Substitutions in a minibinder modelled against a histidine phosphotransferase family protein

The target, a histidine phosphotransferase family protein from Tabrizicola sp. or possibly one domain of it, had the sequence: RFFRVAFGIASGDQRIGKTEVTSILTDMTRGGRLIYAWNSAADLPRREVRLIFLLLQCLETAMAYGGRVQIDRIEPHWKITATAPRLKVDPALWEVLTELHAPAEIGAGQVQFALVPQELQRQGRRLVTEIQETSISLSF

The starting design, a 90-residue minibinder, was: QLSRTEQMVQGIYQIRDNDDLFDVVESVAEELVENGLDGSVDNASDEDLDEILDAAKERDPGIPLKNRKALKAGVKALQSPIVKHKKARQ

Modelled complex:
Amino acid sequence: RFFRVAFGIASGDQRIGKTEVTSILTDMTRGGRLIYAWNSAADLPRREVRLIFLLLQCLETAMAYGGRVQIDRIEPHWKITATAPRLKVDPALWEVLTELHAPAEIGAGQVQFALVPQELQRQGRRLVTEIQETSISLSF
Amino acid sequence: QLSRTEQMVQGIYQIRDNDDLFDVVESVAEELVENGLDGSVDNASDEDLDEILDAAKERDPGIPLKNRKALKAGVKALQSPIVKHKKARQ
């Protein structure tokens, strides 16, 4: 289910319920080291959730030792706050999120970093990233 | 001229735009995990990738398999996260 939301088609008018989203994230918590907290209204634009799910995959690469990810929708914007005792951030890879022509070589397991700027452009949104020693903040 | 990354992205979008192709790509990756063959995803041969595209064509003969090089790059790029997600649930 996560995979279909993150990588599947979403028409411009498609919506997804909060209950379905939180069910997916609960399943991911059982299989992983990350704890997700989701705060939003009950009815969500599917294209926006797709972009969130791609960003969650980006965060997973930096949070190999576990942590907590808070996702808040503050209409019409989103904020993701990731906190972890130890972050592993590849600066060249994370530059790809905001630079369409960033030179970093992207492997198959890093494809989310290449897809995010495409989705931002298609949705007319701009991503703001703040990376600190034990936290990452993403807003769009 | 498309870079390697651009080919992966183009291939992913072509797969995304076709539900039958997306379904075959997902099903094959899930089957690999179920059969303990998930380690082969990152090293999939050109023949393995062609078999996936051919299976999708059998489901829907009208599928446009334009730019097979980009499609194969997209298949490989999409199967990695499917395998990772599926194993996390084991």

The site was largely helical. Binder helix 1 lay against target Ile106, Val111 and Leu115, while helices 2 and 5 covered target Phe3 and Phe7. The binder's Asp19, Asp23 and Glu26 formed salt bridges with target Arg4. Every structure and every verdict on binding came from computed models of the interface, with nothing measured. Residues below are the binder's unless assigned to the target.

In the first step, Met8→Lys + Gln79→Leu ranked lower than the starting design. Met8 had rested against target Ile106, whereas Gln79 had no consistent partner. The variant could not be placed reliably. A charge beside the nonpolar isoleucine may have been unfavorable, but neither substitution was tested alone.

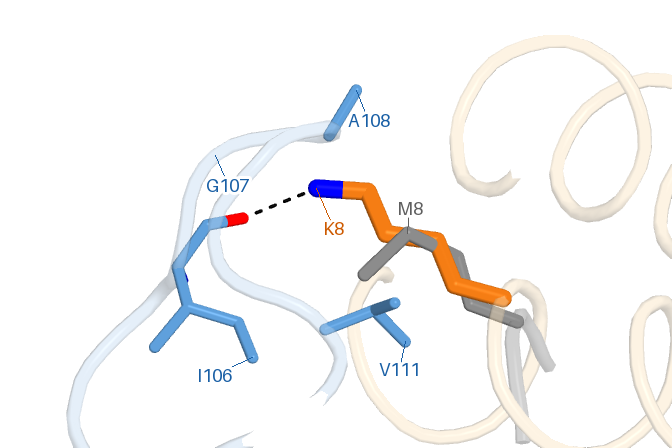
Met8→Lys near target Ile106 and Val111, with the old side chain gray, the new one orange and target residues blue. Here and below, any dashes link polar atoms that lie close in one sampled model; only those that persist from model to model count as bonds in the text.

With Asp23→Glu + Leu78→Tyr, predicted affinity fell. Asp23 had paired with target Arg4, and Leu78 had touched target Phe3 and Phe7. No dependable binding geometry emerged. Since glutamate preserves the charge, crowding by tyrosine was a plausible cause.

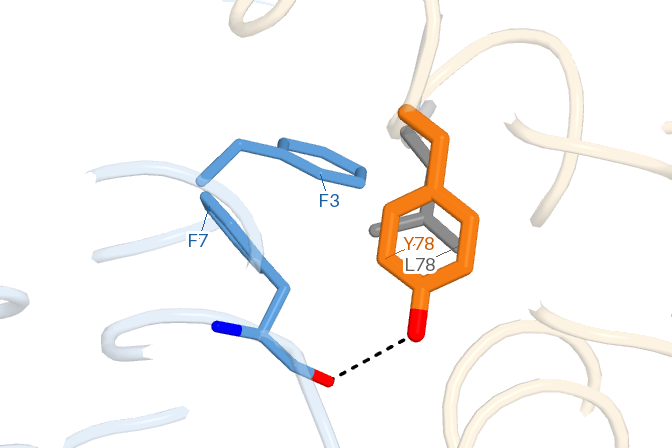
Leu78→Tyr beside target Phe3 and Phe7.

Phe22→Tyr + Glu26→Arg made the modelled interaction much weaker, leaving the binder's position uncertain. Phe22 had nestled among target Phe3, Arg4, Phe7 and Gly8, where an added hydroxyl might be costly to bury. Reversing the charge of Glu26 could also have turned attraction to target Arg4 into repulsion.

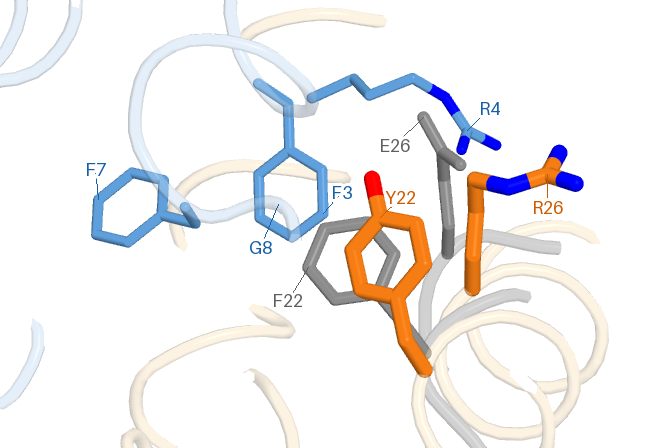
Phe22→Tyr + Glu26→Arg with target Phe3, Arg4, Phe7 and Gly8.

Asp23→Leu + Lys84→Ile ranked far below the starting design and gave no trustworthy complex. Leucine could not reproduce the salt bridge to target Arg4, which may explain the drop, as Lys84 had made no lasting target contact.

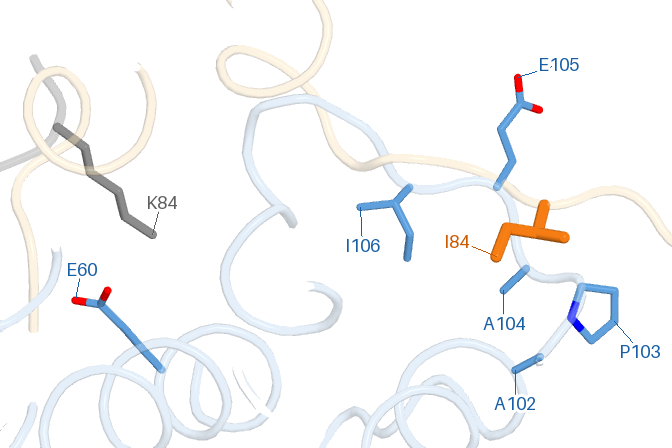
Lys84→Ile near target Glu60, Glu105 and Ile106, with the variant overlaid on the earlier pose.

Pro81→Val was predicted to stabilize the complex greatly, and this variant became the current lead. Valine kept proline's contact with target Phe7 and added target Gly109. Elsewhere, Met8 reached target Ala108 and Ile12 exchanged target Val111 for Phe7, although Tyr13 lost a hydrogen bond and Glu26 its salt bridge. A compact nonpolar residue probably suited this spot, while also restoring the backbone NH that proline lacked in helix 5.

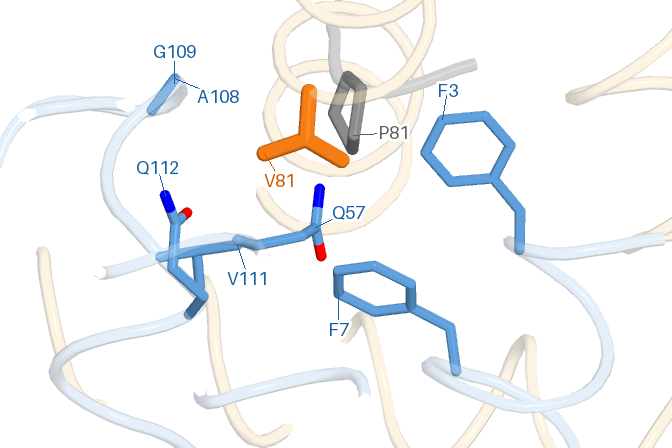
Pro81→Val among target Phe3, Phe7, Gly109 and Val111.

On that background, Val9→Arg + Phe22→Tyr sharply lowered predicted affinity. Position 9 traded contact with target Leu115 for contact with target Gln118 and a hydrogen bond to the backbone of target Ala114. Tyr22 hydrogen-bonded to the target backbone at Phe3 and Arg4 but left target Phe7 and Gly8, suggesting that the polar bonds did not repay the lost packing.

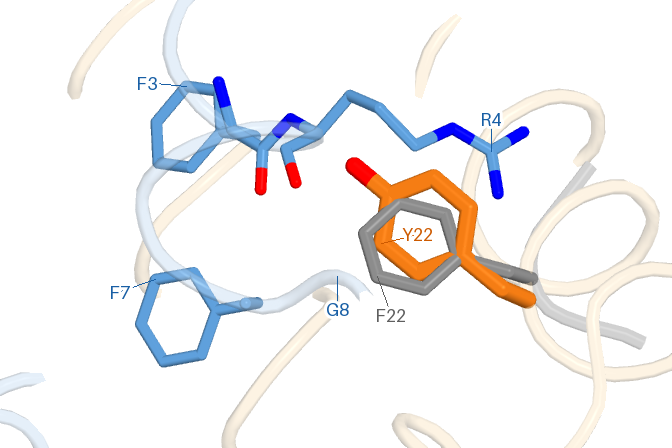
Phe22→Tyr beside target Phe3, Arg4, Phe7 and Gly8.

Arg16→Tyr + Ala77→Leu ranked far lower than the current lead. Arg16 had hydrogen-bonded to the backbone of target Phe7 and paired with target Glu119, while Ala77 had sat against target Ala108 and Val111. Either bulky replacement might have fitted poorly, but the model was too uncertain to tell.

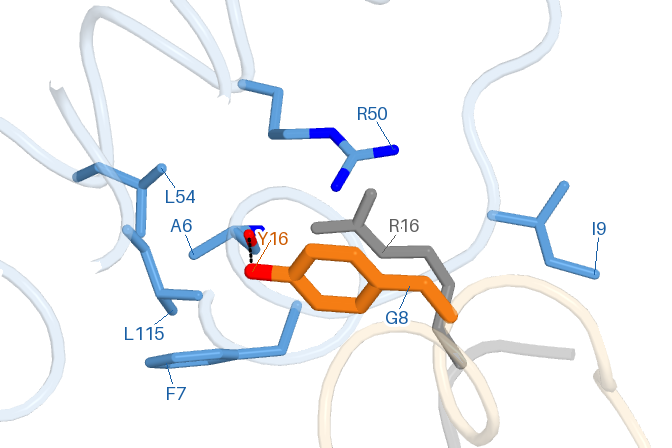
Arg16→Tyr near target Phe7, Gly8, Ile9 and Arg50.

The modelled interaction weakened greatly with Ile82→Ala + His85→Tyr. Ala82 still touched target Phe3, though with a smaller side chain. Tyr85 gave up target Phe3 and Met28 and hydrogen-bonded to target Gln57, and Asp19 lost its salt bridge to target Arg4. Thinner coverage of target Phe3 may have contributed.

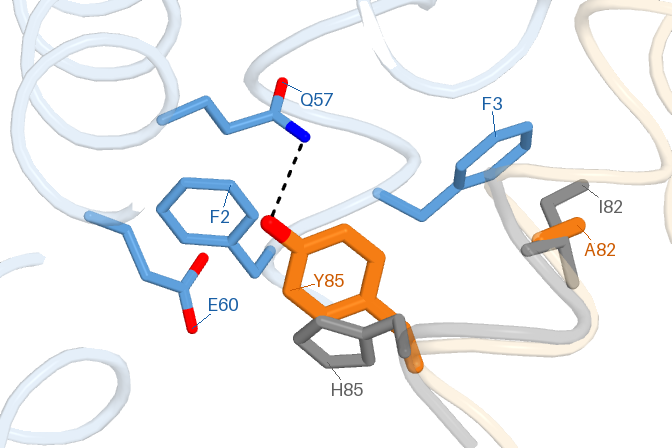
Ile82→Ala + His85→Tyr near target Phe2, Phe3 and Gln57, with the old binder overlaid on the new pose.

Ser3→Asn left predicted affinity essentially unchanged and was not retained. Neither side chain at this loop position engaged the target consistently.

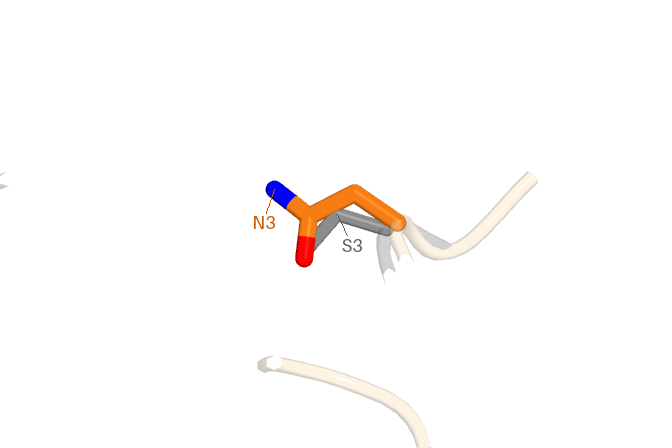
Ser3→Asn, with no target residue near enough to draw.

Arg16→Gly + Arg89→Asn raised predicted affinity, and both substitutions entered the current lead. Arg16 had paired with target Glu119 but also lay near the positive target residues Arg50 and Arg122. Gly16 instead made a backbone-to-backbone hydrogen bond with target Ile9, which Asp17 now touched too. Position 89 moved from target Met28, Gly31 and Glu60 to target Gly32, and His85 gained a hydrogen bond to target Glu60. Glycine may have relieved repulsion while allowing a closer approach than tyrosine would, although its effect was not separated from that of Asn89.

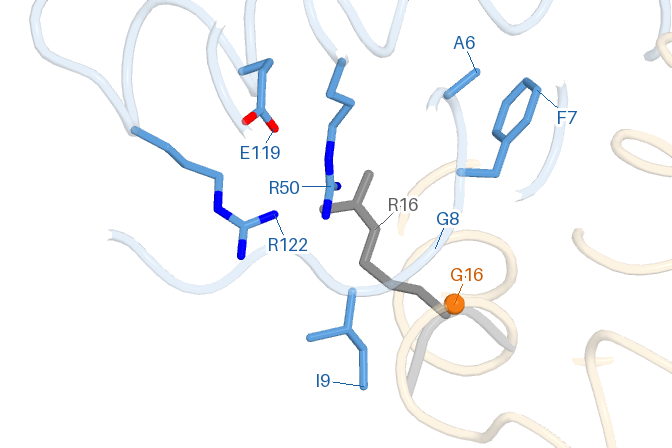
Arg16→Gly with target Ile9, Arg50, Glu119 and Arg122.

Asp23→Ser + Val81→Glu was predicted to destabilize the complex severely. The salt bridge from position 23 to target Arg4 disappeared, position 81 lost target Phe7 and Gly109, and the binder shifted. A carboxylate was probably ill suited to the nonpolar surface that valine had covered.

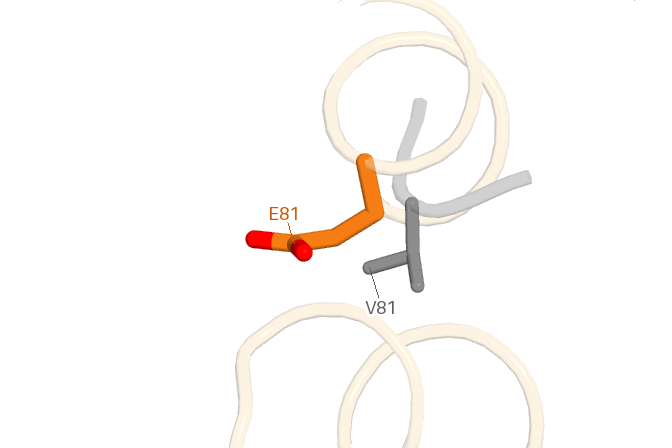
Val81→Glu, with the old binder overlaid on the new pose and no target residue near enough to draw.

Val9→Arg + Ala44→Leu strengthened the modelled interaction and was carried forward. Arg9 lay against target Ala114 and Leu115 as valine had, while loop position 44 had no regular target partner before or after. Tyr13 gained a hydrogen bond to target Gln118 and Lys76 met target Ala108, but Ser80 and His85 lost contacts. These exchanges did not clearly explain the gain. The result did point toward Tyr22 as the liability in the earlier pairing with Arg9, although the background had changed.

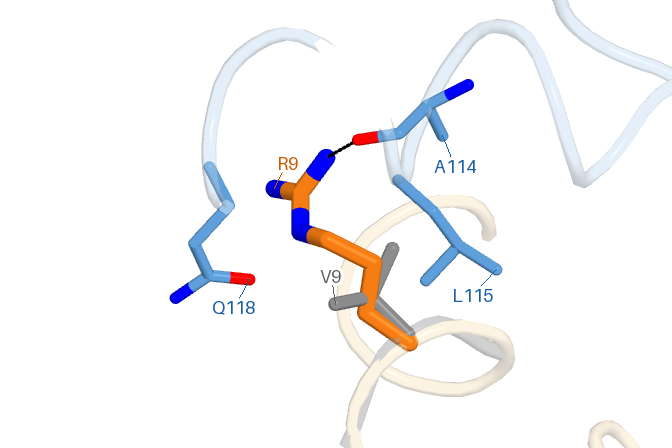
Val9→Arg beside target Ala114, Leu115 and Gln118.

Predicted affinity fell steeply with Leu78→Ala + Ile82→Leu, and the binder found no well-defined placement. Leu78 had covered target Phe7 and Ile82 target Phe3, so shortening one and reshaping the other probably loosened the fit against these rings.

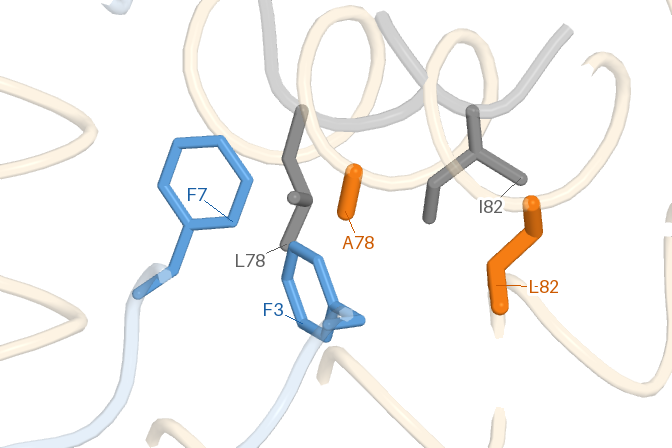
Leu78→Ala + Ile82→Leu with target Phe3 and Phe7.

Leu78→Ala + Ile82→Val also ranked far below the current lead, again without a reliable complex. Keeping a β-branched residue opposite target Phe3 did not rescue the design. The shared Ala78 was the simplest explanation, though both replacements of Ile82 could have been harmful too.

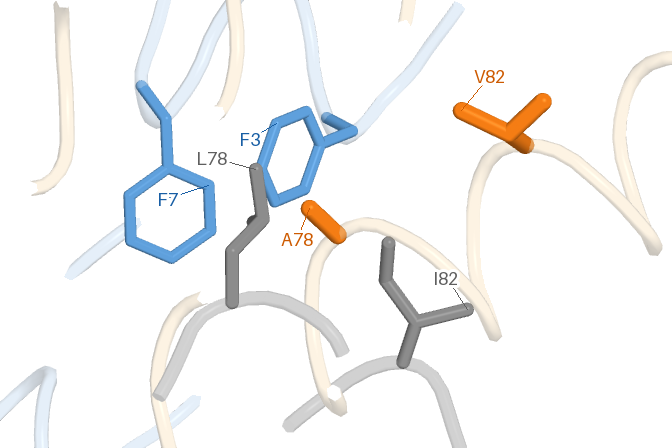
Leu78→Ala + Ile82→Val with target Phe3 and Phe7.

Ala77→Gly made the modelled interaction far weaker. Alanine had fitted against target Ala108 and Val111, which glycine only grazed, and Asn89 lost its hydrogen bond to the backbone of target Arg33. The methyl group probably supplied both close packing and stability in helix 5.

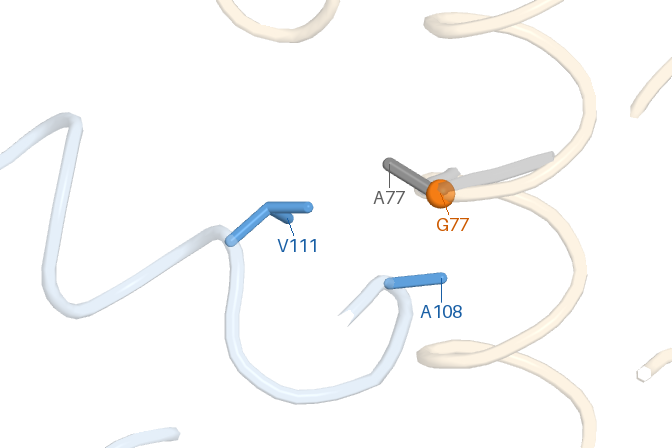
Ala77→Gly opposite target Ala108 and Val111.

Leu78→Thr + Val81→Met caused a large fall in predicted affinity. Thr78 still touched target Phe7, and Met81 extended valine's contacts to target Gln57, Val111 and Gln112. However, Phe22 lost target Phe7 and Met8 lost target Ile106. The longer methionine may have disturbed the surrounding fit, or the polar threonine may have replaced leucine poorly.

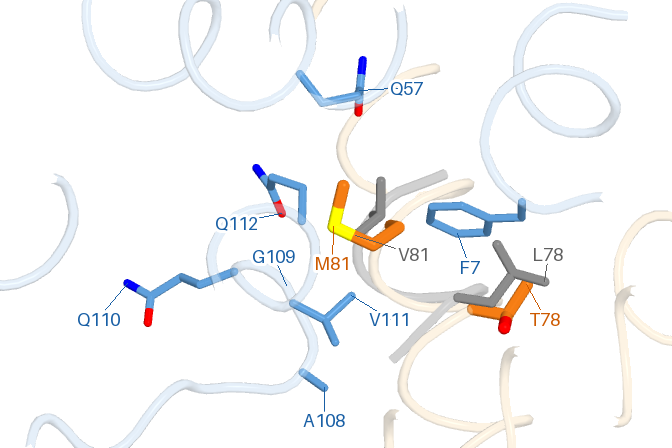
Leu78→Thr + Val81→Met among target Phe7, Gln57, Val111 and Gln112.

The best design overall ranked far higher than the start and had a confidently predicted interface. It carried Val9→Arg + Arg16→Gly + Ala44→Leu + Pro81→Val + Arg89→Asn, giving the sequence: QLSRTEQMRQGIYQIGDNDDLFDVVESVAEELVENGLDGSVDNLSDEDLDEILDAAKERDPGIPLKNRKALKAGVKALQSVIVKHKKANQ

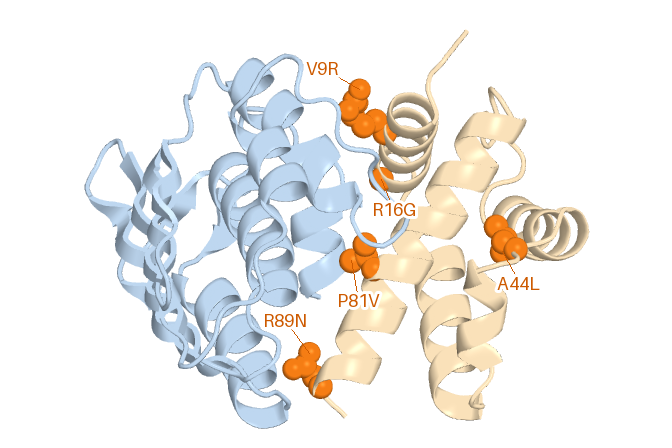
The final complex, with the target pale blue, the binder pale orange and side chains that differ from the start as orange spheres.

Against this target, the predictions favored a closely fitted nonpolar face over target Phe3, Phe7, Ala108 and Val111. Single substitutions gave the clearest support, for a compact valine at position 81 and an alanine methyl at 77. Paired substitutions suggested keeping the hydrophobic Met8, Phe22, Leu78 and Ile82, along with His85 and an aspartate at 23 facing target Arg4. Around that core, the models favored Gly16 against the target loop at Ile9, introduced together with Asn89, and Arg9 over target Leu115, introduced together with Leu44. They disfavored proline at 81 and glycine at 77, as well as variants that put a charged or long side chain at 81, tyrosine at 22, or a smaller, polar or aromatic residue at 78.